Reading substitutions in a nanobody against a Bowmanella phospholipase

A surface that mixes acidic, polar and apolar side chains makes competing demands on a binder: covering the apolar ones releases water, but covering the others is costly unless they find new partners. That was the problem posed by this site on a phospholipase from Bowmanella, where short helices lie among loops and strands. All structures and outcomes described here came from computation, and none was measured in an experiment.

The target sequence, possibly one domain of the enzyme: MRALVVSILMLVSYGLHGQEHRLYQSLVFQHNNSELPYRVLFPEHFDPHKRYPLILFLHGAGERGSDNSLQLTHGATLFAEDKVRANYPAIVIFPQAPKAQYWANVKLDRSTQPLTAVFSANPKPTEALAATIALMEEWSARPYVDKTRVYAGGLSMGGMGTLELLYHKPAMFAAALVICGAGDAALTSQYRKGMPVWLFHGEQDQVVSPAYTQTMYEAIRRSGGQAKVTWYPEVGHNSWNPAFAEPDLLAWLFSHTLPAKGAVQEQ

The starting nanobody: QVQLVESGGGLVQPRGSLRLSCAASGFTVSEAYMSWYRQAPGKEREMVSTIFPASDRKNYSDSVKGRFTISRDNAKNTVYLHMNSLKPEDTAVYYCNAHYRRLFPWGQGTQVTVSS

Co-folded model of the target and the binder:
Amino acid sequence: MRALVVSILMLVSYGLHGQEHRLYQSLVFQHNNSELPYRVLFPEHFDPHKRYPLILFLHGAGERGSDNSLQLTHGATLFAEDKVRANYPAIVIFPQAPKAQYWANVKLDRSTQPLTAVFSANPKPTEALAATIALMEEWSARPYVDKTRVYAGGLSMGGMGTLELLYHKPAMFAAALVICGAGDAALTSQYRKGMPVWLFHGEQDQVVSPAYTQTMYEAIRRSGGQAKVTWYPEVGHNSWNPAFAEPDLLAWLFSHTLPAKGAVQEQ
Amino acid sequence: QVQLVESGGGLVQPRGSLRLSCAASGFTVSEAYMSWYRQAPGKEREMVSTIFPASDRKNYSDSVKGRFTISRDNAKNTVYLHMNSLKPEDTAVYYCNAHYRRLFPWGQGTQVTVSS
């Protein structure tokens, strides 16, 4: 009686975040000789005869690990809110990168503050990003996924990973959200023409310089993409908080679609 | 070869003024995101002021807002930091930084010392 009551009270006392995180199913994806833990949210009234948008969201460096839980720390609650699930039904995937890996193939020099990023020409995906690409290929092939509405997003390390994904999979994503990230401006010539990208950055960010977002904003536009940028003048390296609060975030994201054959023609 | 060279640092009395200069070579300052940073002894390097390419949009840290002004002279390919109402806590090495496409150079820094 007392142990059962404590268990029930602990579930109730976890608050909205714990309750909303519980809606995400825990799964593990096998790719080559590695495992990729991930969490998946289904639409509230999931109907396998409908076709739903698919959203990939990439966490920051602090959420790396193997517990298949920490990656939900930032952003997962947004998609699980009752009004969001009612107005924007979607399948949402949060993979977790191992502690020793990064999403983007980038060398980081943290001896400067903010950090200095060194990008490779023609990068190969990291093991974690390669597994994530394979995971998204598998999920996008399901009959209840709308291949014209596959989206990517990420924050910090995950923002860097998102920008590199647009190079590796130029035909897969209809739009992207990039929060306090960094990328190689030279890769944008390989992005899909007209690629919509909404970038966000805190101007006081002492971890990842806002200059990286300015550079990518300009490079995407110069290469024929549809870049949008939002600056937060008083925000540091937590711009995902105001970004997730943007009133038009999901309306903007879901307004973008691929041509019917674009999602199956991969390069 | 890209390069940033800071100058104009020195010793100044409290409530005094200084103008720092950051001369750029190898790229055009009007096309770059240009920044001033500073590092006081025992502290991390912090952003002081930034100026965006093309739009002249400017930002300042709370500690210098209203006292410092960033500006750009495209003809001289130079960025300035006009420092007024200087305080002892403004004592630091001041660094110029640029973000231009794939180039992220730093200057060597210039010392500003505000006497107590």
């Amino acid at each position: 009686m007392r142990a059962l009551v404590v268990s029930i009270l602990m579930l109730v006392s976890y608050g909205l975040h714990g309750q909303e995180h519980r809606l995400y199913q825990s799964l593990v994806f096998q790719h080559n000789n590695s495992e990729l833990p991930y969490r998946v949210l289904f639409p509230e009234h999931f109907d396998p005869h409908k076709r739903y948008p698919l959203i990939l969201f990439l966490h920051g460096a602090g959420e790396r690990g193997s517990d298949n839980s920490l990656q939900l720390t930032h952003g997962a609650t947004l998609f699980a809110e009752d009004k969001v699930r009612a107005n924007y039904p979607a399948i949402v995937i949060f993979p977790q990168a191992p502690k020793a890996q990064y999403w983007a193939n980038v060398k980081l020099d943290r001896s400067t503050q903010p950090l200095t990023a060194v990008f490779s020409a023609n990068p190969k995906p990291t093991e974690a990003l390669a597994a994530t690409i394979a995971l998204m290929e598998e999920w996008s092939a399901r009959p209840y996924v709308d291949k014209t509405r596959v989206y990517a997003g990420g924050l910090s390390m995950g923002g860097m990973g998102t920008l590199e994904l647009l190079y590796h999979k130029p035909a897969m994503f209809a739009a992207a959200l990039v929060i306090c990230g960094a990328g190689d401006a030279a890769l944008t010539s390989q992005y899909r023409k007209g690629m919509p990208v909404w970038l966000f950055h805190g101007e006081q960010d002492q971890v990842v310089s806002p200059a990286y977002t300015q550079t990518m904003y300009e490079a995407i536009r110069r290469s024929g993409g549809q870049a949008k940028v939002t600056w937060y003048p008083e925000v540091g390296h937590n711009s995902w908080n105001p970004a997730f609060a943007e009133p038009d975030l999901l309306a903007w994201l879901f307004s973008h679609t691929l041509p019917a054959k674009g999602a199956v023609q991969e390069q | 070869q890209v390069q940033l060279v800071e100058s104009g640092g020195g010793l100044v009395q409290p409530r005094g003024s200084l103008r720092l200069s950051c001369a750029a070579s190898g790229f055009t300052v009007s096309e770059a995101y240009m920044s001033w940073y500073r590092q006081a002894p025992g502290k991390e390097r912090e952003m002081v002021s930034t100026i965006f390419p093309a739009s002249d949009r400017k930002n300042y840290s709370d500690s210098v807002k209203g006292r410092f002004t960033i500006s750009r002279d495209n003809a001289k390919n130079t960025v300035y930091l006009h420092m007024n109402s200087l305080k002892p806590e403004d004592t630091a090495v001041y660094y110029c930084n640029a973000h231009y496409r794939r180039l992220f150079p730093w200057g060597q820094g210039t010392q500003v010392t505000v006497s107590s």

Residues are numbered sequentially along each chain, without an antibody numbering scheme. Every substitution was in the nanobody, and each mutant was built from and compared with the working design, the best one found up to that point.

The first mutant, P53G, changed a CDR2 proline that lay against Q214 in a target helix. It was predicted to be harmful, and no reliable binding pose emerged. Glycine offers no side chain for packing and frees a backbone that proline restrains, so the loop may have lost both contact and shape.

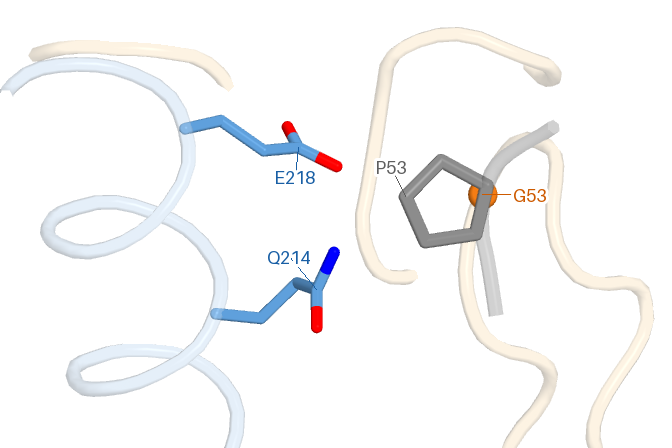
P53G near target Q214 and E218, with the old side chain in gray, the new one in orange and target residues in blue. Dashes in these pictures mark polar contacts in a single prediction; only those that persist from model to model count as bonds in the text.

H99K+R101K placed two lysines in CDR3, where H99 had packed against target A211 and Y212 and R101 had only grazed target T215. This mutant was inferior by the score and could not be placed with confidence. A flexible, charged lysine may be a poor replacement for a flat ring on that largely apolar patch, although neither substitution was tested alone.

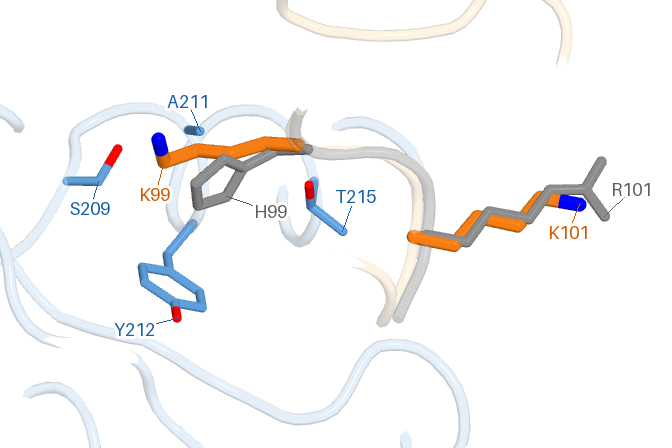
H99K+R101K laid onto the earlier design's pose, with target S209, A211, Y212 and T215.

F52Y added a hydroxyl to the CDR2 ring that rested on target E203, Q214 and W231. The prediction was that this was harmful, and the pose became uncertain. The ring may have sat too snugly to accept another atom, or the hydroxyl may have been buried without a partner.

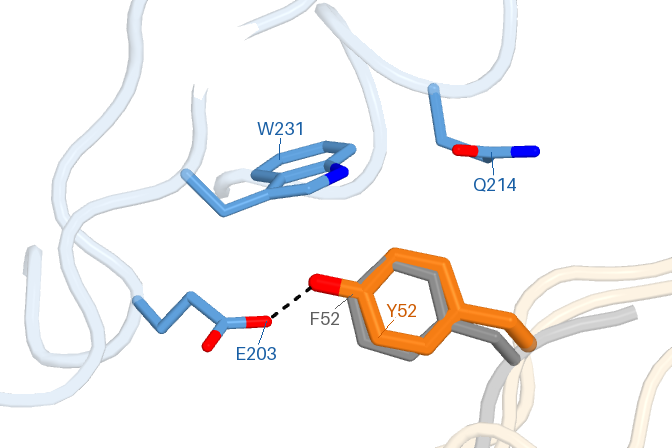
F52Y with target E203, Q214 and W231.

R101Q removed the charge from the CDR3 arginine that brushed target T215. The score was essentially unchanged, so the starting design stayed in place. Glutamine touched T215 just as lightly, suggesting that little depended on this side chain in the starting pose.

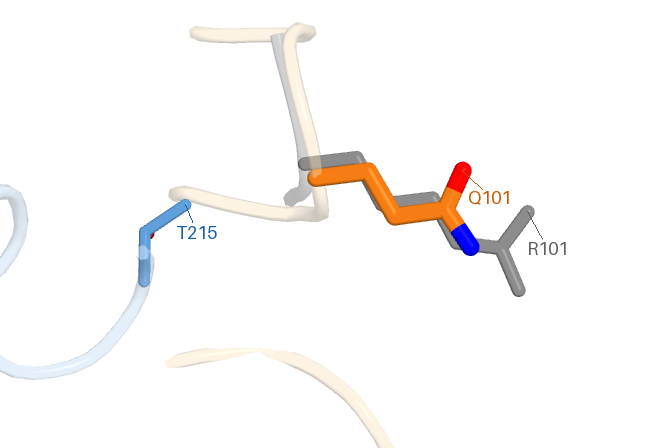
R101Q beside target T215.

R57L+N59D+F104W altered three contacts. In CDR2, R57 had formed a salt bridge with target E203 and leaned on target W231, while N59 hydrogen-bonded to the same glutamate; in CDR3, F104 had packed on target Y212. The combination was predicted to be harmful and gave no dependable pose. Removing a positive charge and adding a negative one beside E203 was a plausible cause, but the larger ring at 104 could also have contributed.

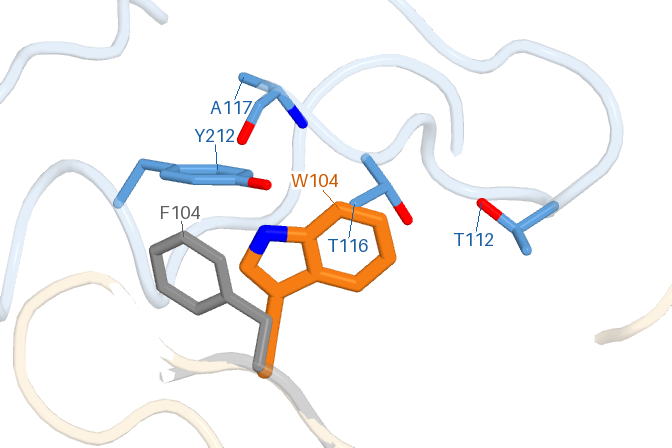
F104W from the variant laid onto the earlier design's pose, with target T112, T116, A117 and Y212.

Y33I+F52W replaced the CDR1 tyrosine lying on target A211 and Q214 and enlarged the neighboring ring on target E203, Q214 and W231. By the score it was inferior, with no convincing placement. Tryptophan may have crowded position 52, as tyrosine perhaps had, or branched isoleucine may have failed to cover the helix as a ring did.

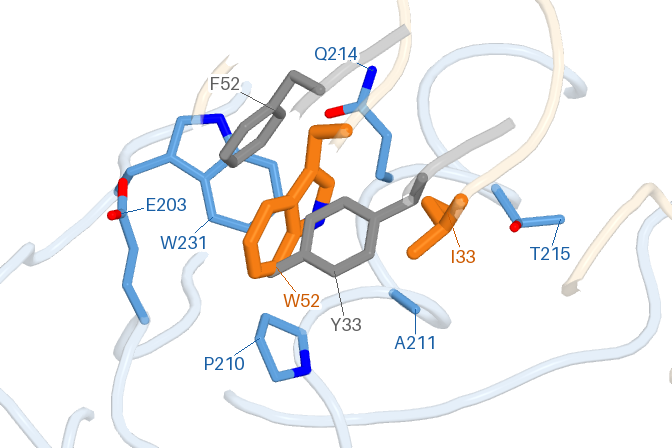
Y33I+F52W with target E203, P210, A211, Q214, T215 and W231.

Y33F removed only the hydroxyl from the CDR1 ring on target A211 and Q214. It was predicted to be helpful and became the working design. Phenylalanine kept both contacts and also reached target P210. Proline and alanine side chains cannot hydrogen-bond, so a wholly apolar ring probably settled against them more comfortably.

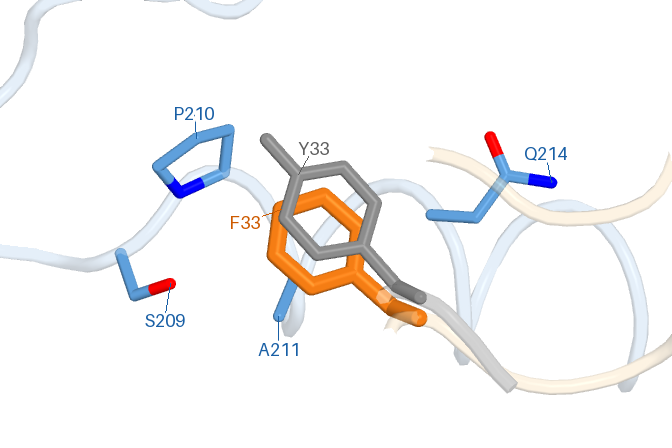
Y33F with target S209, P210, A211 and Q214.

R101G removed a CDR3 side chain that, in the new working design, packed against target R222 despite their shared positive charge. The mutant was inferior by the score. Glycine made only faint contact with target A185 and T215. Lost packing or a looser loop may have outweighed any relief from repulsion, since glutamine, tolerated earlier, had at least kept a side chain.

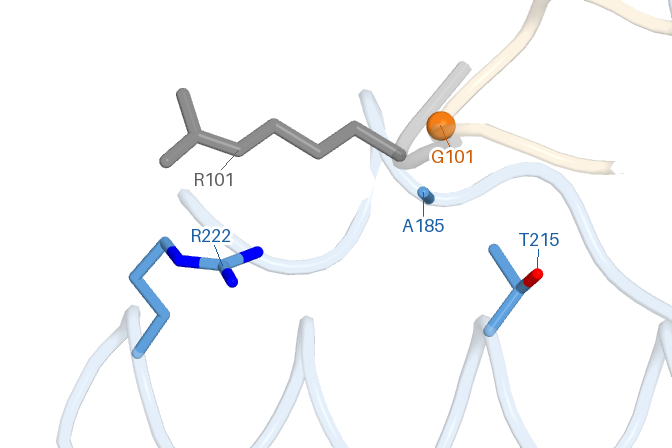
R101G with target A185, T215 and R222.

P53L+N59F+R101L introduced three hydrophobic residues in place of the proline on target Q214, the asparagine bonded to target E203 and the arginine against target R222. This was predicted to be very harmful, and no trustworthy pose remained. Phenylalanine cannot replace a hydrogen bond to a carboxylate, and leucine lacks proline's rigidity, but the individual effects could not be separated.

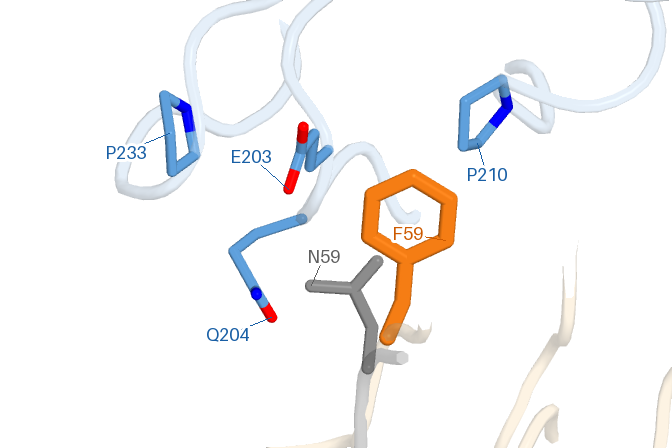
N59F from this mutant, with target E203, Q204, P210 and P233.

A54R+R101G lengthened a CDR2 alanine that had no steady target contact and again removed the arginine beside target R222. The pair was superior by the score, and both substitutions were carried forward. R54 formed a salt bridge with E218 on the target helix, while G101 barely reached target T215. Nanobody M47 and the backbone of Y60 also engaged target Q204, and N59 bonded to the backbone of target P233. Because R101G alone had been harmful in the same background, the gain most likely came from R54 pairing with the acid.

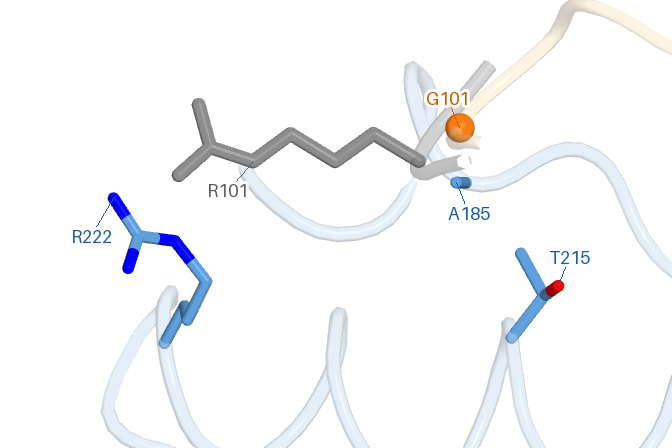
R101G from this mutant, with target A185, T215 and R222.

N59W changed the CDR2 asparagine that now hydrogen-bonded to target E203, Q204 and the backbone of P233. The result was far inferior by the score, and the complex could not be modelled confidently. A small amide can both donate and accept hydrogen bonds in a tight space, whereas a bulky indole probably could neither fit nor serve those partners.

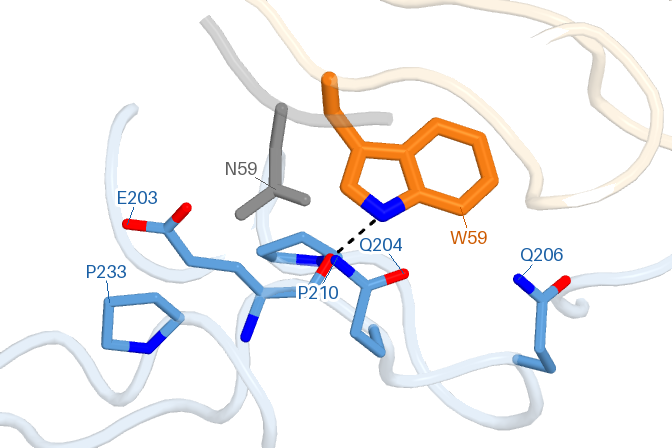
N59W with target E203, Q204, Q206, P210 and P233.

S30N+R54N+R102V changed a CDR1 serine with no steady contact and two arginines: R54, paired with target E218, and R102 in CDR3, paired with target D184 and packed on target A186. The prediction was strongly harmful, with no settled pose. Losing two salt bridges at once was the likeliest explanation, though no single substitution could be blamed.

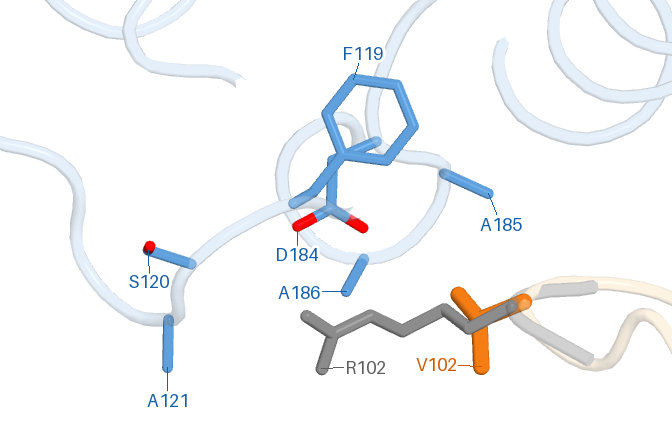
R102V from this mutant, with target F119, S120, A121, D184, A185 and A186.

E31S removed a negative charge from a CDR1 position without a lasting target contact. It was predicted to be harmless but brought no clear gain, and the working design was kept. Serine made no steady contact either, consistent with a position outside the interface.

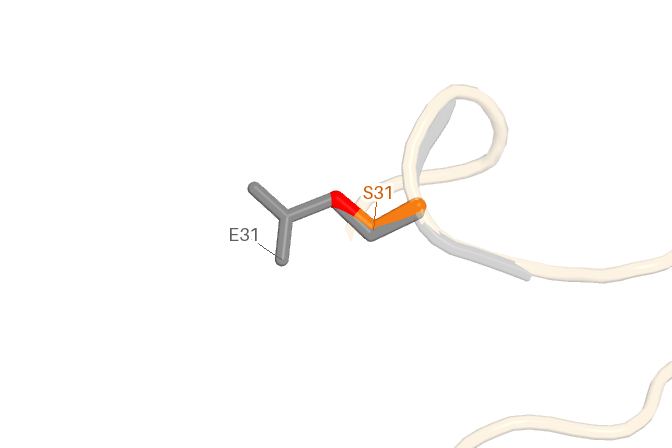
E31S, with no target residue close enough to be drawn.

R102S shortened the CDR3 arginine that bridged to target D184 and lay on target A186. This was inferior by the score. Serine only skimmed target D184, A185 and A186, probably being too short to replace the packing and lacking the charge for the ion pair. Elsewhere, framework R45 and M47 gained backbone hydrogen bonds to target Q113, while contacts with target Q204 and P233 were lost by M47 and N59, respectively.

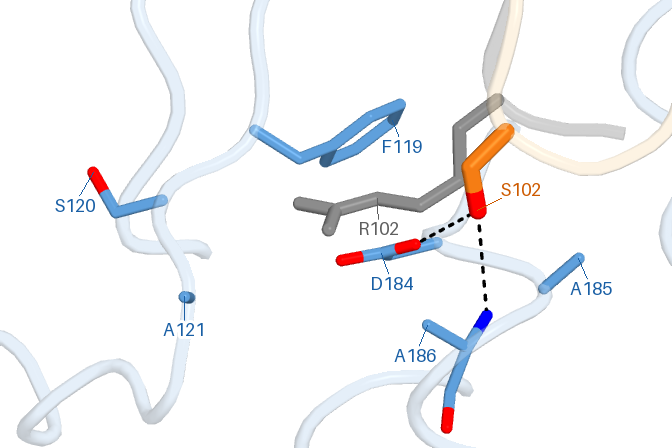
R102S with target F119, S120, A121, D184, A185 and A186.

E31S+Y100V+F104Q combined changes at two positions without steady contacts, in CDR1 and CDR3, with replacement of the CDR3 phenylalanine on target F119 and Y212. The mutant was predicted to be helpful and became the working design. Q104 still packed on Y212 and now hydrogen-bonded both to it and to the backbone of target A117, while S31 and V100 stayed clear of the target. Nanobody M47 left target Q204, and D62 no longer lay near the like charge of target E234.

The bonds made by Q104 offered the most direct explanation, but an indirect effect of V100 could not be excluded. The backbone bonds from R45 and M47 to target Q113 also reappeared, although R102S had shown that they did not guarantee a gain.

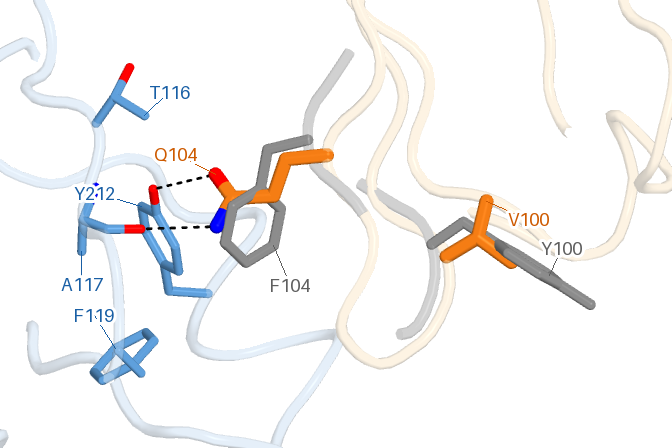
Y100V+F104Q with target T116, A117, F119 and Y212.

K58T replaced a CDR2 lysine that made only glancing contact with target E203. It was superior by the score and was adopted. Threonine had no steady target contact, and N59 lost its bond to the backbone of target P233, so the contacts did not explain the gain.

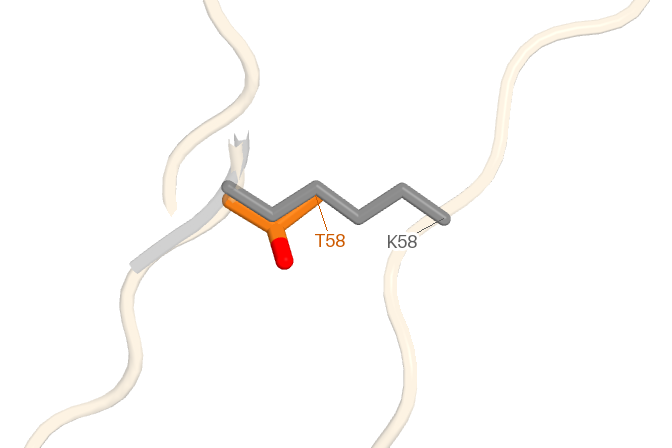
K58T, with no target residue near enough to be drawn.

P53Q+R57W exchanged the CDR2 proline on target Q214 and the arginine spanning target E203 and W231. This was predicted to be severely harmful, and no credible pose was found. The loop presumably lost a backbone restraint along with a salt bridge that tryptophan could not replace, though their shares were unresolved.

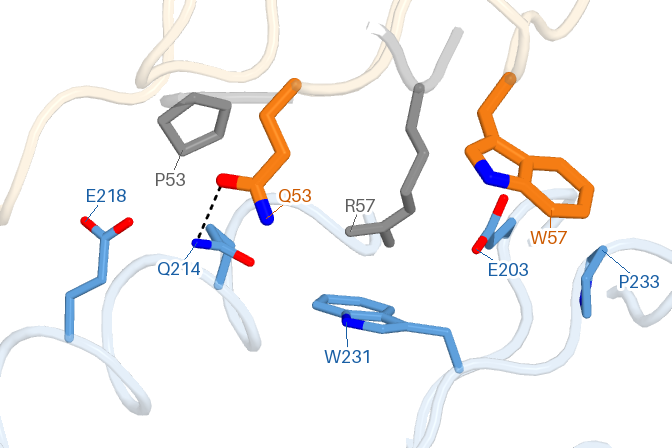
P53Q+R57W with target E203, Q214, E218, W231 and P233.

The best design overall was the working design reached with K58T. It carried E31S+Y33F+A54R+K58T+Y100V+R101G+F104Q, was far superior to the start by the score, and had a confidently predicted interface.

Its sequence: QVQLVESGGGLVQPRGSLRLSCAASGFTVSSAFMSWYRQAPGKEREMVSTIFPRSDRTNYSDSVKGRFTISRDNAKNTVYLHMNSLKPEDTAVYYCNAHVGRLQPWGQGTQVTVSS

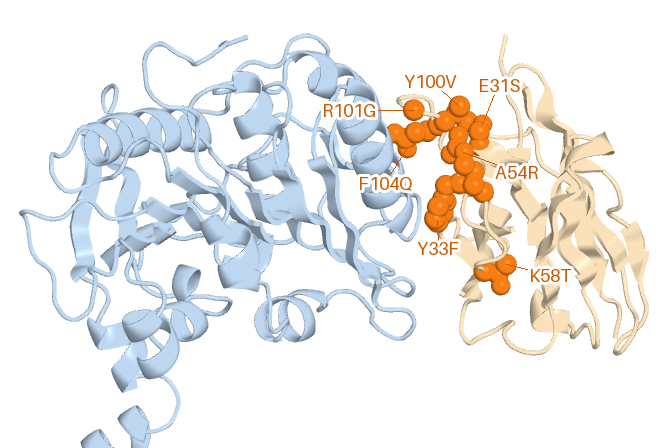
The whole final complex, with the target in pale blue, the nanobody in pale orange and side chains that differ from the start as orange spheres.

For this target, the predictions favored apolar cover for one helix and charged partners for the surrounding acids. Nanobody F33 and P53 covered target P210, A211 and Q214, with F52 on target E203 and W231 and H99 on target A211 and Y212. Arginines at 54, 57 and 102 met target E218, E203 and D184, respectively. A small amide suited position 59, beside target E203 and Q204, and glutamine at 104 bonded to target Y212 and A117, though it was never tested alone. Framework Y37, R45, M47 and W106 completed the interface along the target loop from S111 to P114.

The predictions argued against a hydroxyl on the ring at 33 or 52, bulky aromatics at 59, and loss of the proline at 53 or the arginine at 102. Mutants that replaced R54, R57 or H99 also fared badly, always alongside other substitutions. Positions 31, 58 and 100, with no steady contacts in the best design, left the most room for change.